How does an antibody grip a surface where greasy helical side chains sit beside acidic groups and a loop rich in glycine and proline? It has to cover the hydrocarbon without stranding polar atoms away from water. That is the problem at this site on a bacterial GIY-YIG domain-containing protein.

The target sequence: MEWQPCVYILASRRHGTLYVGVTSNLIGRLIQHREGLIPGFTSRYGVHRLVWYDVADTMEAAIHREKQLKRWNRDWKLRLIEEHNPGWDDLALGLGLPPVKESDT

The starting antibody Fv: VH: QVQLVQSGAEVKKPGSSVKVSCKASGGSISYNAIHWVRQAPGQGLEWMGIIIARLRFTYYNQRFKGRVTITADESTSTAYMELSSLRSEDTAVYYCARLEPNEPQKYRLAVWGQGTLVTVSS VL: DIVMTQTPLSLSVTPGQPASISCRSSQSLLHSNGKTYLHWYLQKPGQSPQLLIYEVSNRFSGVPDRFSGSGSGTDFTLKISRVEAEDVGVYYCMQLSVLTATFGQGTKLEIK

Here is the predicted structure of the unmutated complex.
Amino acid sequence: MEWQPCVYILASRRHGTLYVGVTSNLIGRLIQHREGLIPGFTSRYGVHRLVWYDVADTMEAAIHREKQLKRWNRDWKLRLIEEHNPGWDDLALGLGLPPVKESDT
Amino acid sequence: QVQLVQSGAEVKKPGSSVKVSCKASGGSISYNAIHWVRQAPGQGLEWMGIIIARLRFTYYNQRFKGRVTITADESTSTAYMELSSLRSEDTAVYYCARLEPNEPQKYRLAVWGQGTLVTVSS
Amino acid sequence: DIVMTQTPLSLSVTPGQPASISCRSSQSLLHSNGKTYLHWYLQKPGQSPQLLIYEVSNRFSGVPDRFSGSGSGTDFTLKISRVEAEDVGVYYCMQLSVLTATFGQGTKLEIK
């Protein structure tokens, strides 16, 4: 289980700003996002809560899914998130990552 | 409210395998890690491993060195723990556990299955 | 792995008397988010472990206020101000600061 192509969605809060990303190491990428080691949109706007993810069999498939989700309108992304995470909980907790400070997650 | 319901007690011979199930009723296991813990008679609690079903991620206590396999079926919200090459020392109650669903940010293992007794004897 | 060491391993207490259980970790349990993921469980005879105290000092829902927890870093204490018959069982400290959760050896509490 060394490589796990994943597509994921971060949110600033329930119904907040969304970020769609792709990685081969979701846990490592989330640590980087939360520690501010990745400059750009998510660090600038505090978009850190993991609200959705899914694995793919290959990085090519994950990238295709990422591009698809980036083209979706916001309402479709909200429905996707709420299908299995209606509370907008921070799913990183289930990955063994304690919450970010302030308990927003 | 989520509950974890485990399969029934089993009696096994040395050298065989056992597969214990843990079904989450009232919730999904896809995003919620399931931990496995065992307790030999008169002994303490021993962590065996974890599964995160949606991520296809498992991690095992090295003490079991390839004898334990944890799997999940998201469609039935059921996790499984299989222990192979059973020895008499594997006689124990096996538990599954997870974070509390209502306040997961409190980050505590508050939901436990009822336990499954596995007895290994000839 | 983080080693959790409990003392004593056994207690025999007259009802109404206080009890105190110590737990030490081999390394600090303080997480970078400022929280300490040290929890206490009670396992009553024939039952699954029940969460008593989470994050060092917070009582879980329904836990009587005679139970209290304290400590920081590597040293933690569970106290029962007045032991009752229903408190019999084995008490465990446990850490969730890292992926591999670990438990103390347990402290068996009996009524004399």

Every structure and every effect on binding here comes from computation, not experiment. Each variant is compared with the reference, the best design so far, and its swaps carry forward only if it takes that place. Numbering is sequential along each chain. Binder residues are marked VH or VL, and unmarked residues belong to the target.

## VH R56G and VL N33D

VH R56 grazes M1 and Q4, and VL N33 grazes P99. What if they become glycine and aspartate? Predicted affinity decreases sharply, and no reliable pose emerges. Such faint contacts don't explain the loss.

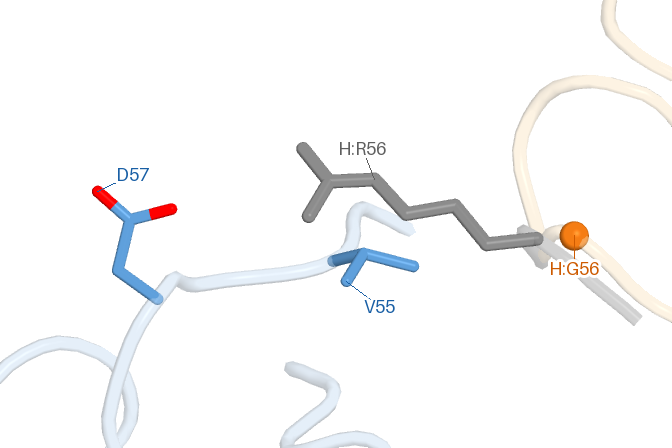
VH R56G near target V55 and D57, with the old side chain gray, the new one orange and target residues blue. Throughout, dashed lines are the polar contacts of just the one model drawn; the text counts only contacts that most of the models share.

## VH L55V

In CDR-H2, VH L55 rests against L26, I27 and L95. How does valine compare? It makes a far poorer predicted binder, with no convincing pose. Valine is probably too short to fill this hydrophobic patch.

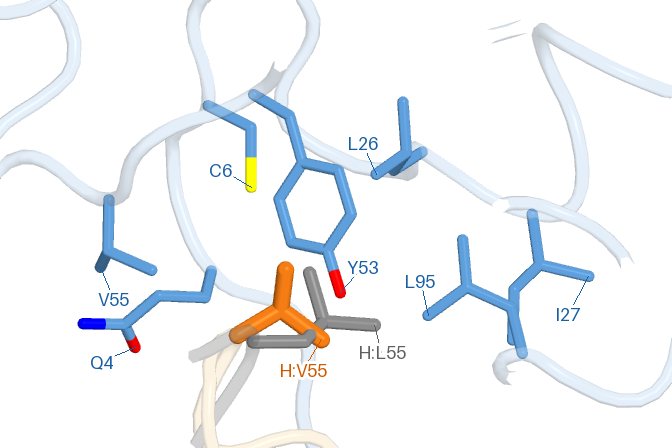
VH L55V among target L26, I27, Y53 and L95.

## VH Y107T

In CDR-H3, VH Y107 covers L93 and the loop from G96 to P99. What does threonine do here? Predicted affinity decreases, and the pose becomes uncertain. A small side chain presumably cannot span what the ring does.

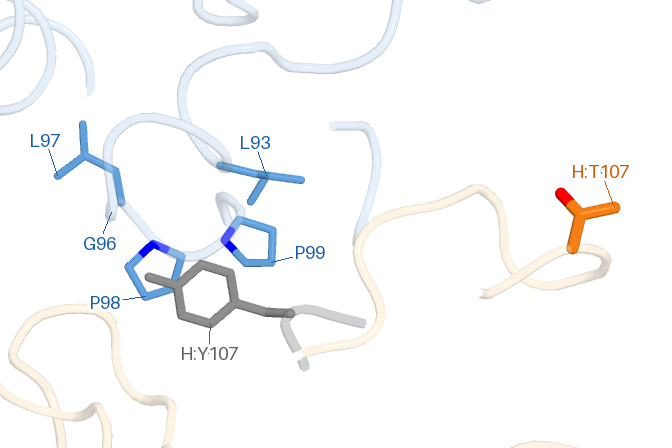
VH Y107T beside target L93 and G96 to P99.

## VH I52S and L99A

VH I52 leans on L95, while VH L99 brushes L93. How do serine and alanine fare? The pair is predicted to be damaging and gives no dependable pose. Both swaps remove hydrocarbon near target leucines, so either could be responsible.

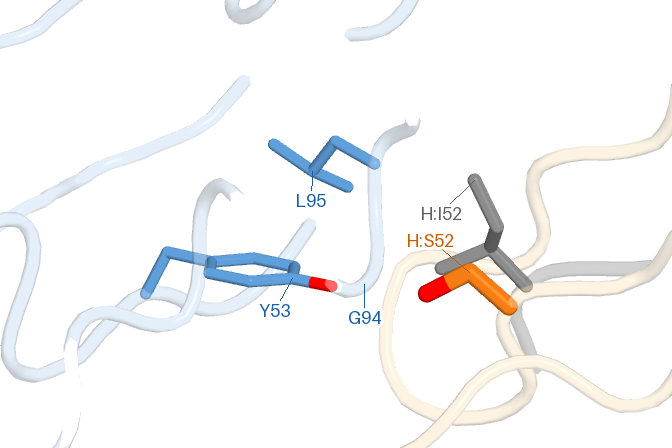
VH I52S near target Y53, G94 and L95.

## VH Y31I, F57Y and Y107I

VH Y31 lies against Y53, VH F57 skims M1, and VH Y107 covers L93 and the adjoining loop. What follows from isoleucine, tyrosine and isoleucine, respectively? Predicted affinity decreases steeply, leaving the pose unresolved. Losing the VH Y107 ring may contribute, as the threonine variant suggests.

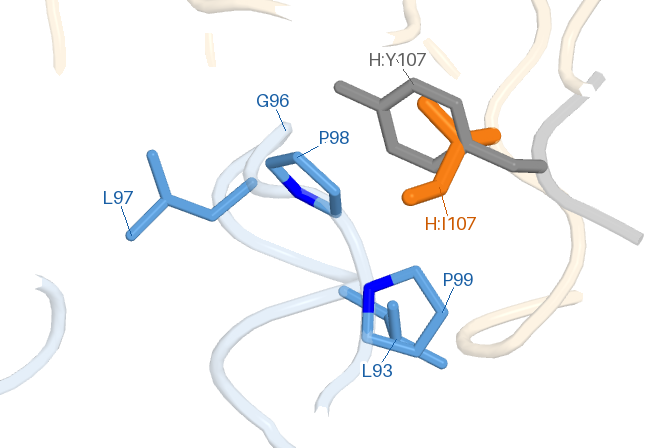
VH Y107I beside target L93 and G96 to P99.

## VH Y31N and Q105E

What if asparagine replaces VH Y31 against Y53, and glutamate replaces VH Q105 at the edge of L93? The pair is predicted to be tolerated, and the reference stands. VH N31 hydrogen-bonds to Y53, while VH E105 stays peripheral. Elsewhere, VH R54 gains a salt bridge to D54 and VH R56 a hydrogen bond to Q4, without net benefit.

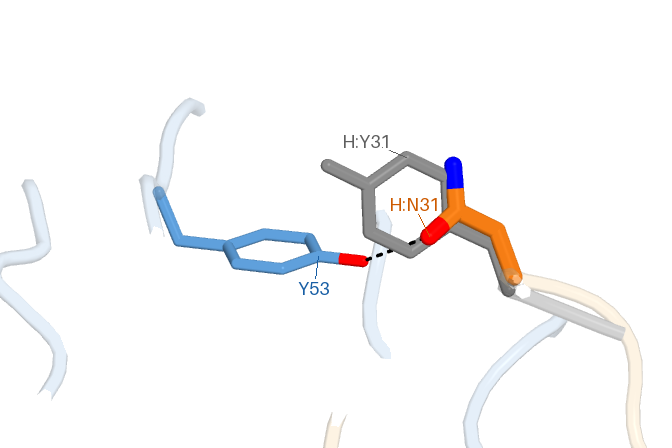
VH Y31N next to target Y53.

## VH L99V

VH L99 only just reaches L93. What happens with valine? The variant is a poorer predicted binder and lacks a trustworthy pose. The light contact explains little, though leucine may help shape CDR-H3.

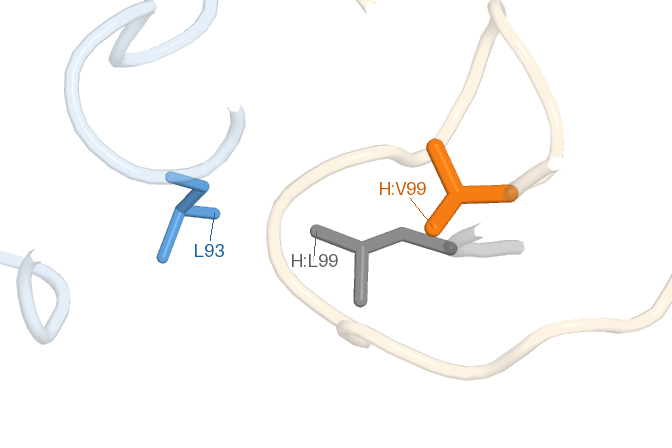
VH L99V next to target L93.

## VH R54S

VH R54 makes glancing contact with V55. How does serine do? Predicted affinity decreases, with no clear pose. Serine may forfeit an attraction to nearby acidic D54.

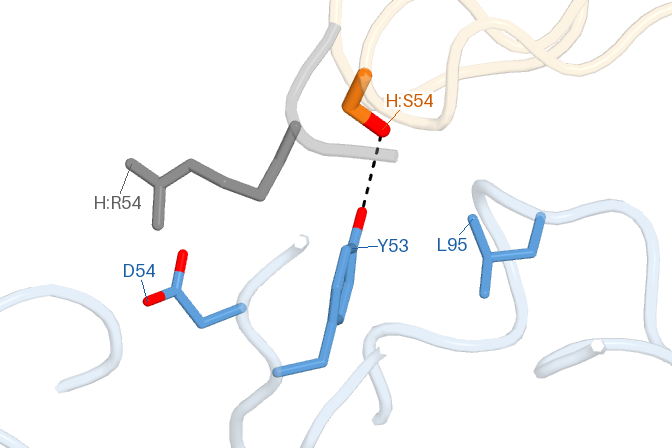
VH R54S near target Y53, D54 and L95.

## VH L55Q

What about glutamine where VH L55 meets L26, I27 and L95? The swap is predicted to be damaging, and the binder cannot be placed reliably. A polar amide likely suits this greasy patch poorly.

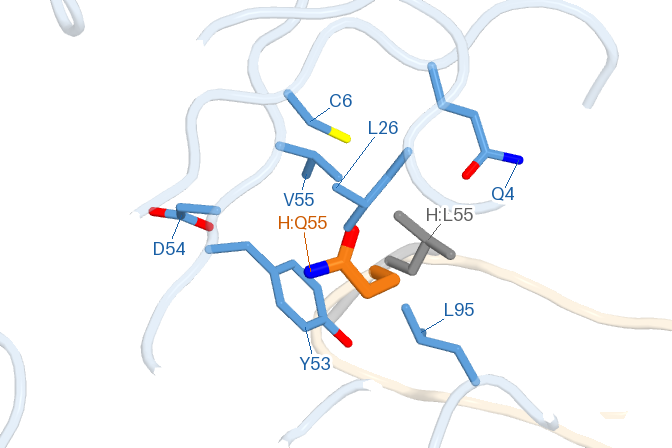
VH L55Q among target L26, Y53 and L95.

## VH Y31N, I52V and R56H

VH Y31 contacts Y53, VH I52 contacts L95, and VH R56 grazes M1 and Q4. What do asparagine, valine and histidine do together? Predicted affinity increases greatly, and this variant becomes the reference.

VH N31 hydrogen-bonds to Y53, VH V52 stays on L95, and VH H56 hydrogen-bonds to Q4. Around them, VH A33 gains a backbone hydrogen bond with G94, VH R54 forms a salt bridge to D54, and VH F57 meets E2. Smaller side chains may let the loops seat more closely, but no single swap can take the credit.

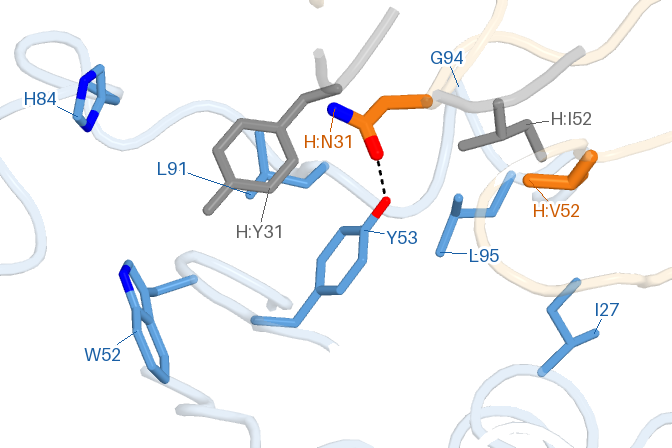
VH Y31N and I52V near target I27, Y53, G94 and L95.

## VH N31E

VH N31 now hydrogen-bonds to Y53. How does glutamate compare? Predicted affinity decreases. Glutamate merely skims Y53, G94 and L95, and although contacts form elsewhere, the VH R54 salt bridge disappears. A longer, charged side chain may unsettle this polar cluster.

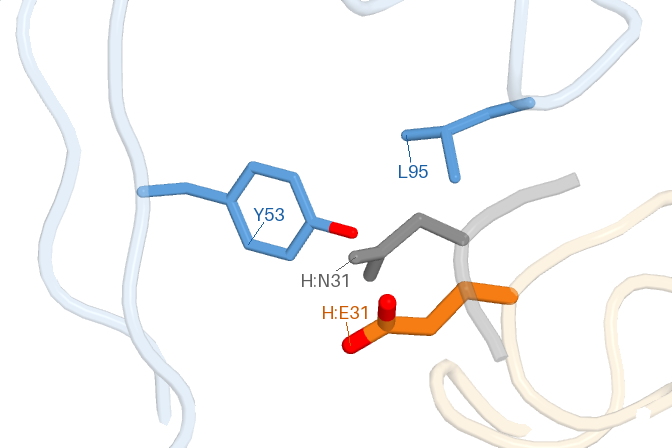
VH N31E near target Y53 and L95.

## VH V52M and P104M, VL L99I

VH V52 sits on L95, VH P104 sits on D89, and VL L99 brushes G96. What comes of two methionines and an isoleucine? The result is a much poorer predicted binder. VH M52 reaches both I27 and L95, but the other new residues make no lasting contact, and VH Y107 loses L93. Extra bulk or the missing proline could be shifting the loops.

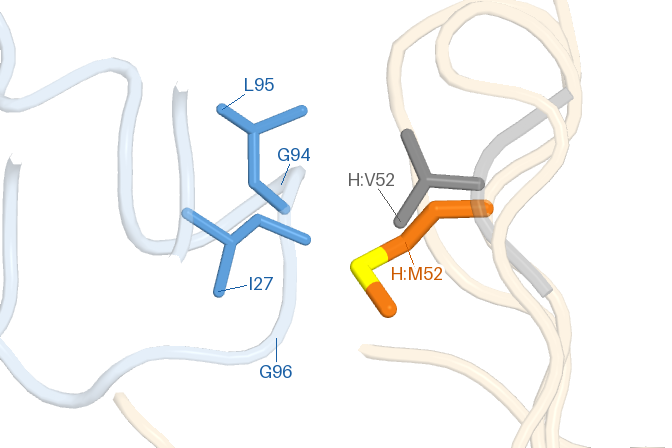
VH V52M near target I27 and G94 to G96.

## VH R54L and Y107V

VH R54 pairs with D54 and touches V55, while VH Y107 spans L93 and the loop, hydrogen-bonding to the G96 backbone. What if they become leucine and valine? Predicted affinity decreases sharply. VH L54 lies against Y53 and V55, and VH V107 keeps only L93. Hydrocarbon alone apparently cannot replace the salt bridge and the ring's broad coverage.

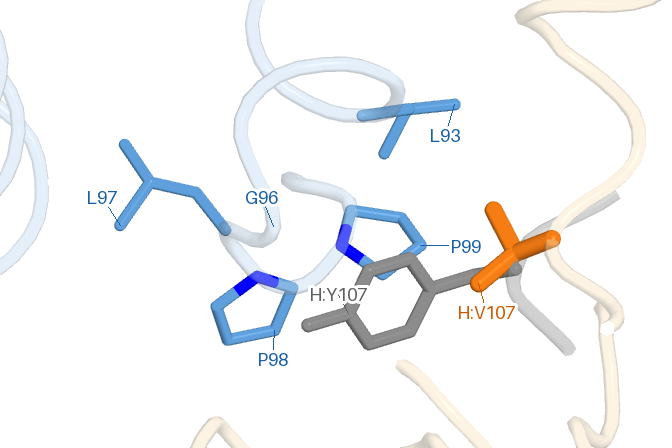
VH Y107V beside target L93 and G96 to P99.

## VL V98P

In CDR-L3, VL V98 has no persistent target contact. What does proline change? Predicted affinity increases, making this the reference. The proline meets target P98, while VL L99 gains I27 and a backbone hydrogen bond with G96. Some VH contacts lapse, including the bond to Q4. The swap plausibly settles CDR-L3 against the target loop.

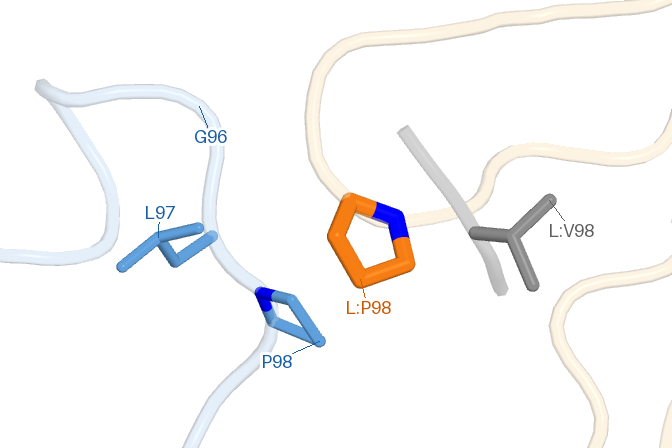
VL V98P beside target G96, L97 and P98.

## VH N31M, N32S and A33Q

In CDR-H1, VH N31 hydrogen-bonds to Y53, VH N32 grazes G94, and VH A33 bonds with G94 backbone to backbone. How do methionine, serine and glutamine fare? The trio is predicted to be very damaging. VH M31 loses contact, VH S32 still grazes G94, and VH Q33 bonds to the G96 backbone instead. The D54 salt bridge also goes, suggesting a wider disturbance.

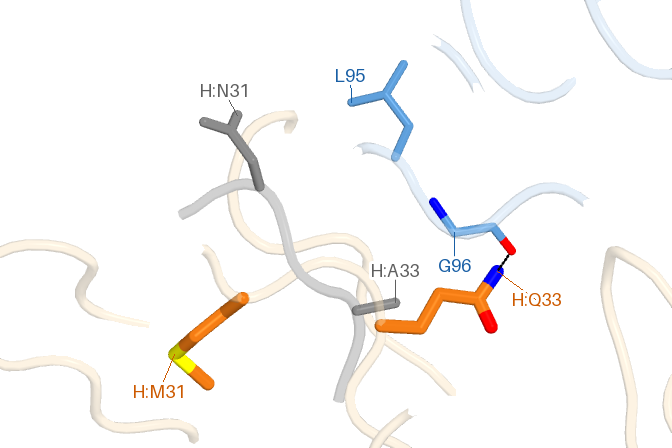
VH A33Q and N31M with target L95 and G96.

## VH Q105L and VL S32R

VH Q105 lightly touches L93 and P99, and VL S32 skims K101. What do leucine and arginine bring? The pair is predicted to be advantageous and joins the reference. VH L105 nestles against L93, while VL R32 lies along E35 and hydrogen-bonds to its backbone. Hydrophobic matching, arginine's reach or both could account for the gain.

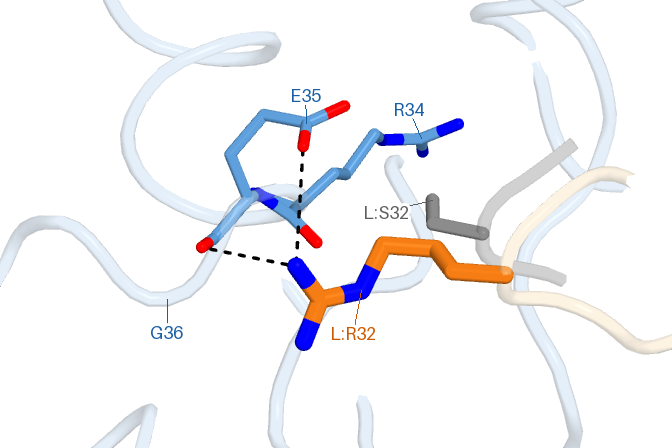
VL S32R near target R34, E35 and G36.

## VH R54Y, VL N33Y and L99F

VH R54 engages Y53 to V55, VL N33 engages P99 to K101, and VL L99 meets I27, G96 and L97. What if all three turn aromatic? Predicted affinity decreases greatly, and no credible pose remains. The rings may crowd the interface, and tyrosine cannot form the salt bridge.

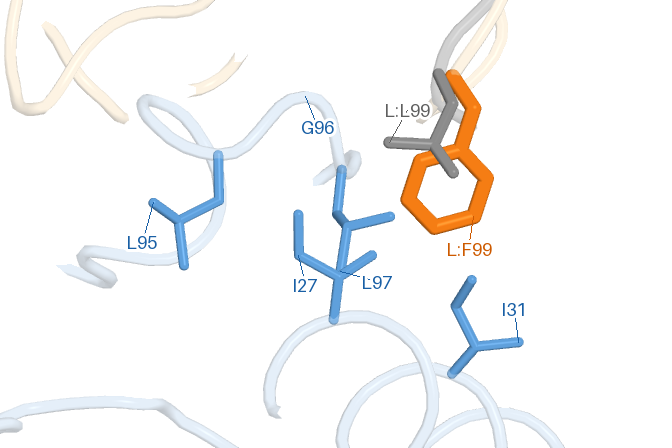
VL L99F among target I27, I31 and L95 to L97.

## VL P98D

VL P98 rests on the target's own P98. How does aspartate compare? Predicted affinity is essentially unchanged, so the reference keeps proline. Aspartate contacts L97 but sits near like-charged E35. With other contacts gained and lost, the effects may cancel, and proline itself seems dispensable.

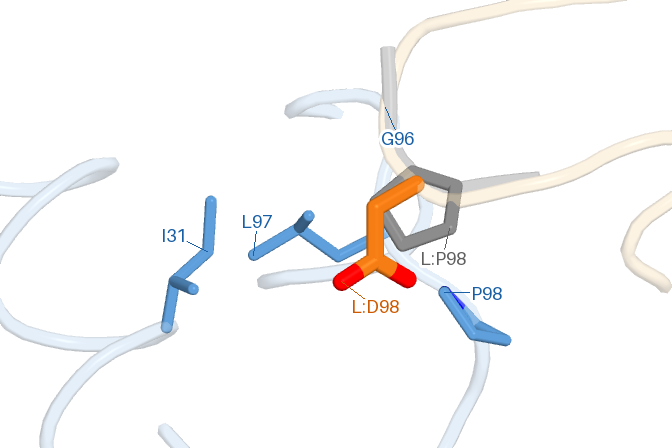
VL P98D near target I31 and G96 to P98.

## What the target asks for

The best design carries VH Y31N, I52V, R56H and Q105L with VL S32R and V98P. It is a far better predicted binder than the start, with a confidently modelled interface.

Its sequence: VH: QVQLVQSGAEVKKPGSSVKVSCKASGGSISNNAIHWVRQAPGQGLEWMGIIVARLHFTYYNQRFKGRVTITADESTSTAYMELSSLRSEDTAVYYCARLEPNEPLKYRLAVWGQGTLVTVSS VL: DIVMTQTPLSLSVTPGQPASISCRSSQSLLHRNGKTYLHWYLQKPGQSPQLLIYEVSNRFSGVPDRFSGSGSGTDFTLKISRVEAEDVGVYYCMQLSPLTATFGQGTKLEIK

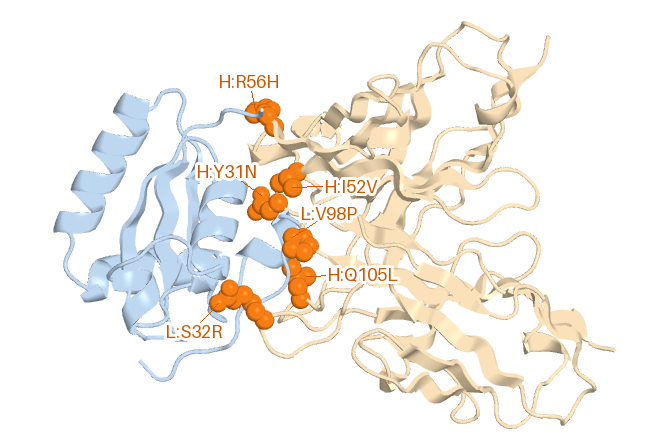
The whole final complex, with the target pale blue, the binder pale orange and side chains that differ from the start as orange spheres.

The predictions favor a closely fitted hydrophobic center: leucine at VH 55 against L26, I27 and L95, valine at VH 52 on L95, and leucines at VH 99 and 105 on L93. Tyrosine at VH 107 covers G96 to P99, and arginine at VH 54 pairs with D54. Single swaps most directly support VH 54, 55, 99 and 107, and favor asparagine over glutamate at VH 31.

Around that center, the models favor hydrogen bonds to exposed target backbone: VH A33 to G94, VH Y107 and VL L99 to G96, VL R32 to E35, and VL N33 to P99. VL 98 accepts proline or aspartate. The predictions argue against shortening VH L55 or VH L99, making VH 55 polar, and giving up the VH Y107 ring or the VH R54 charge. Combined swaps also caution, less directly, against adding bulk at VH 33, VH 52 or VL 99.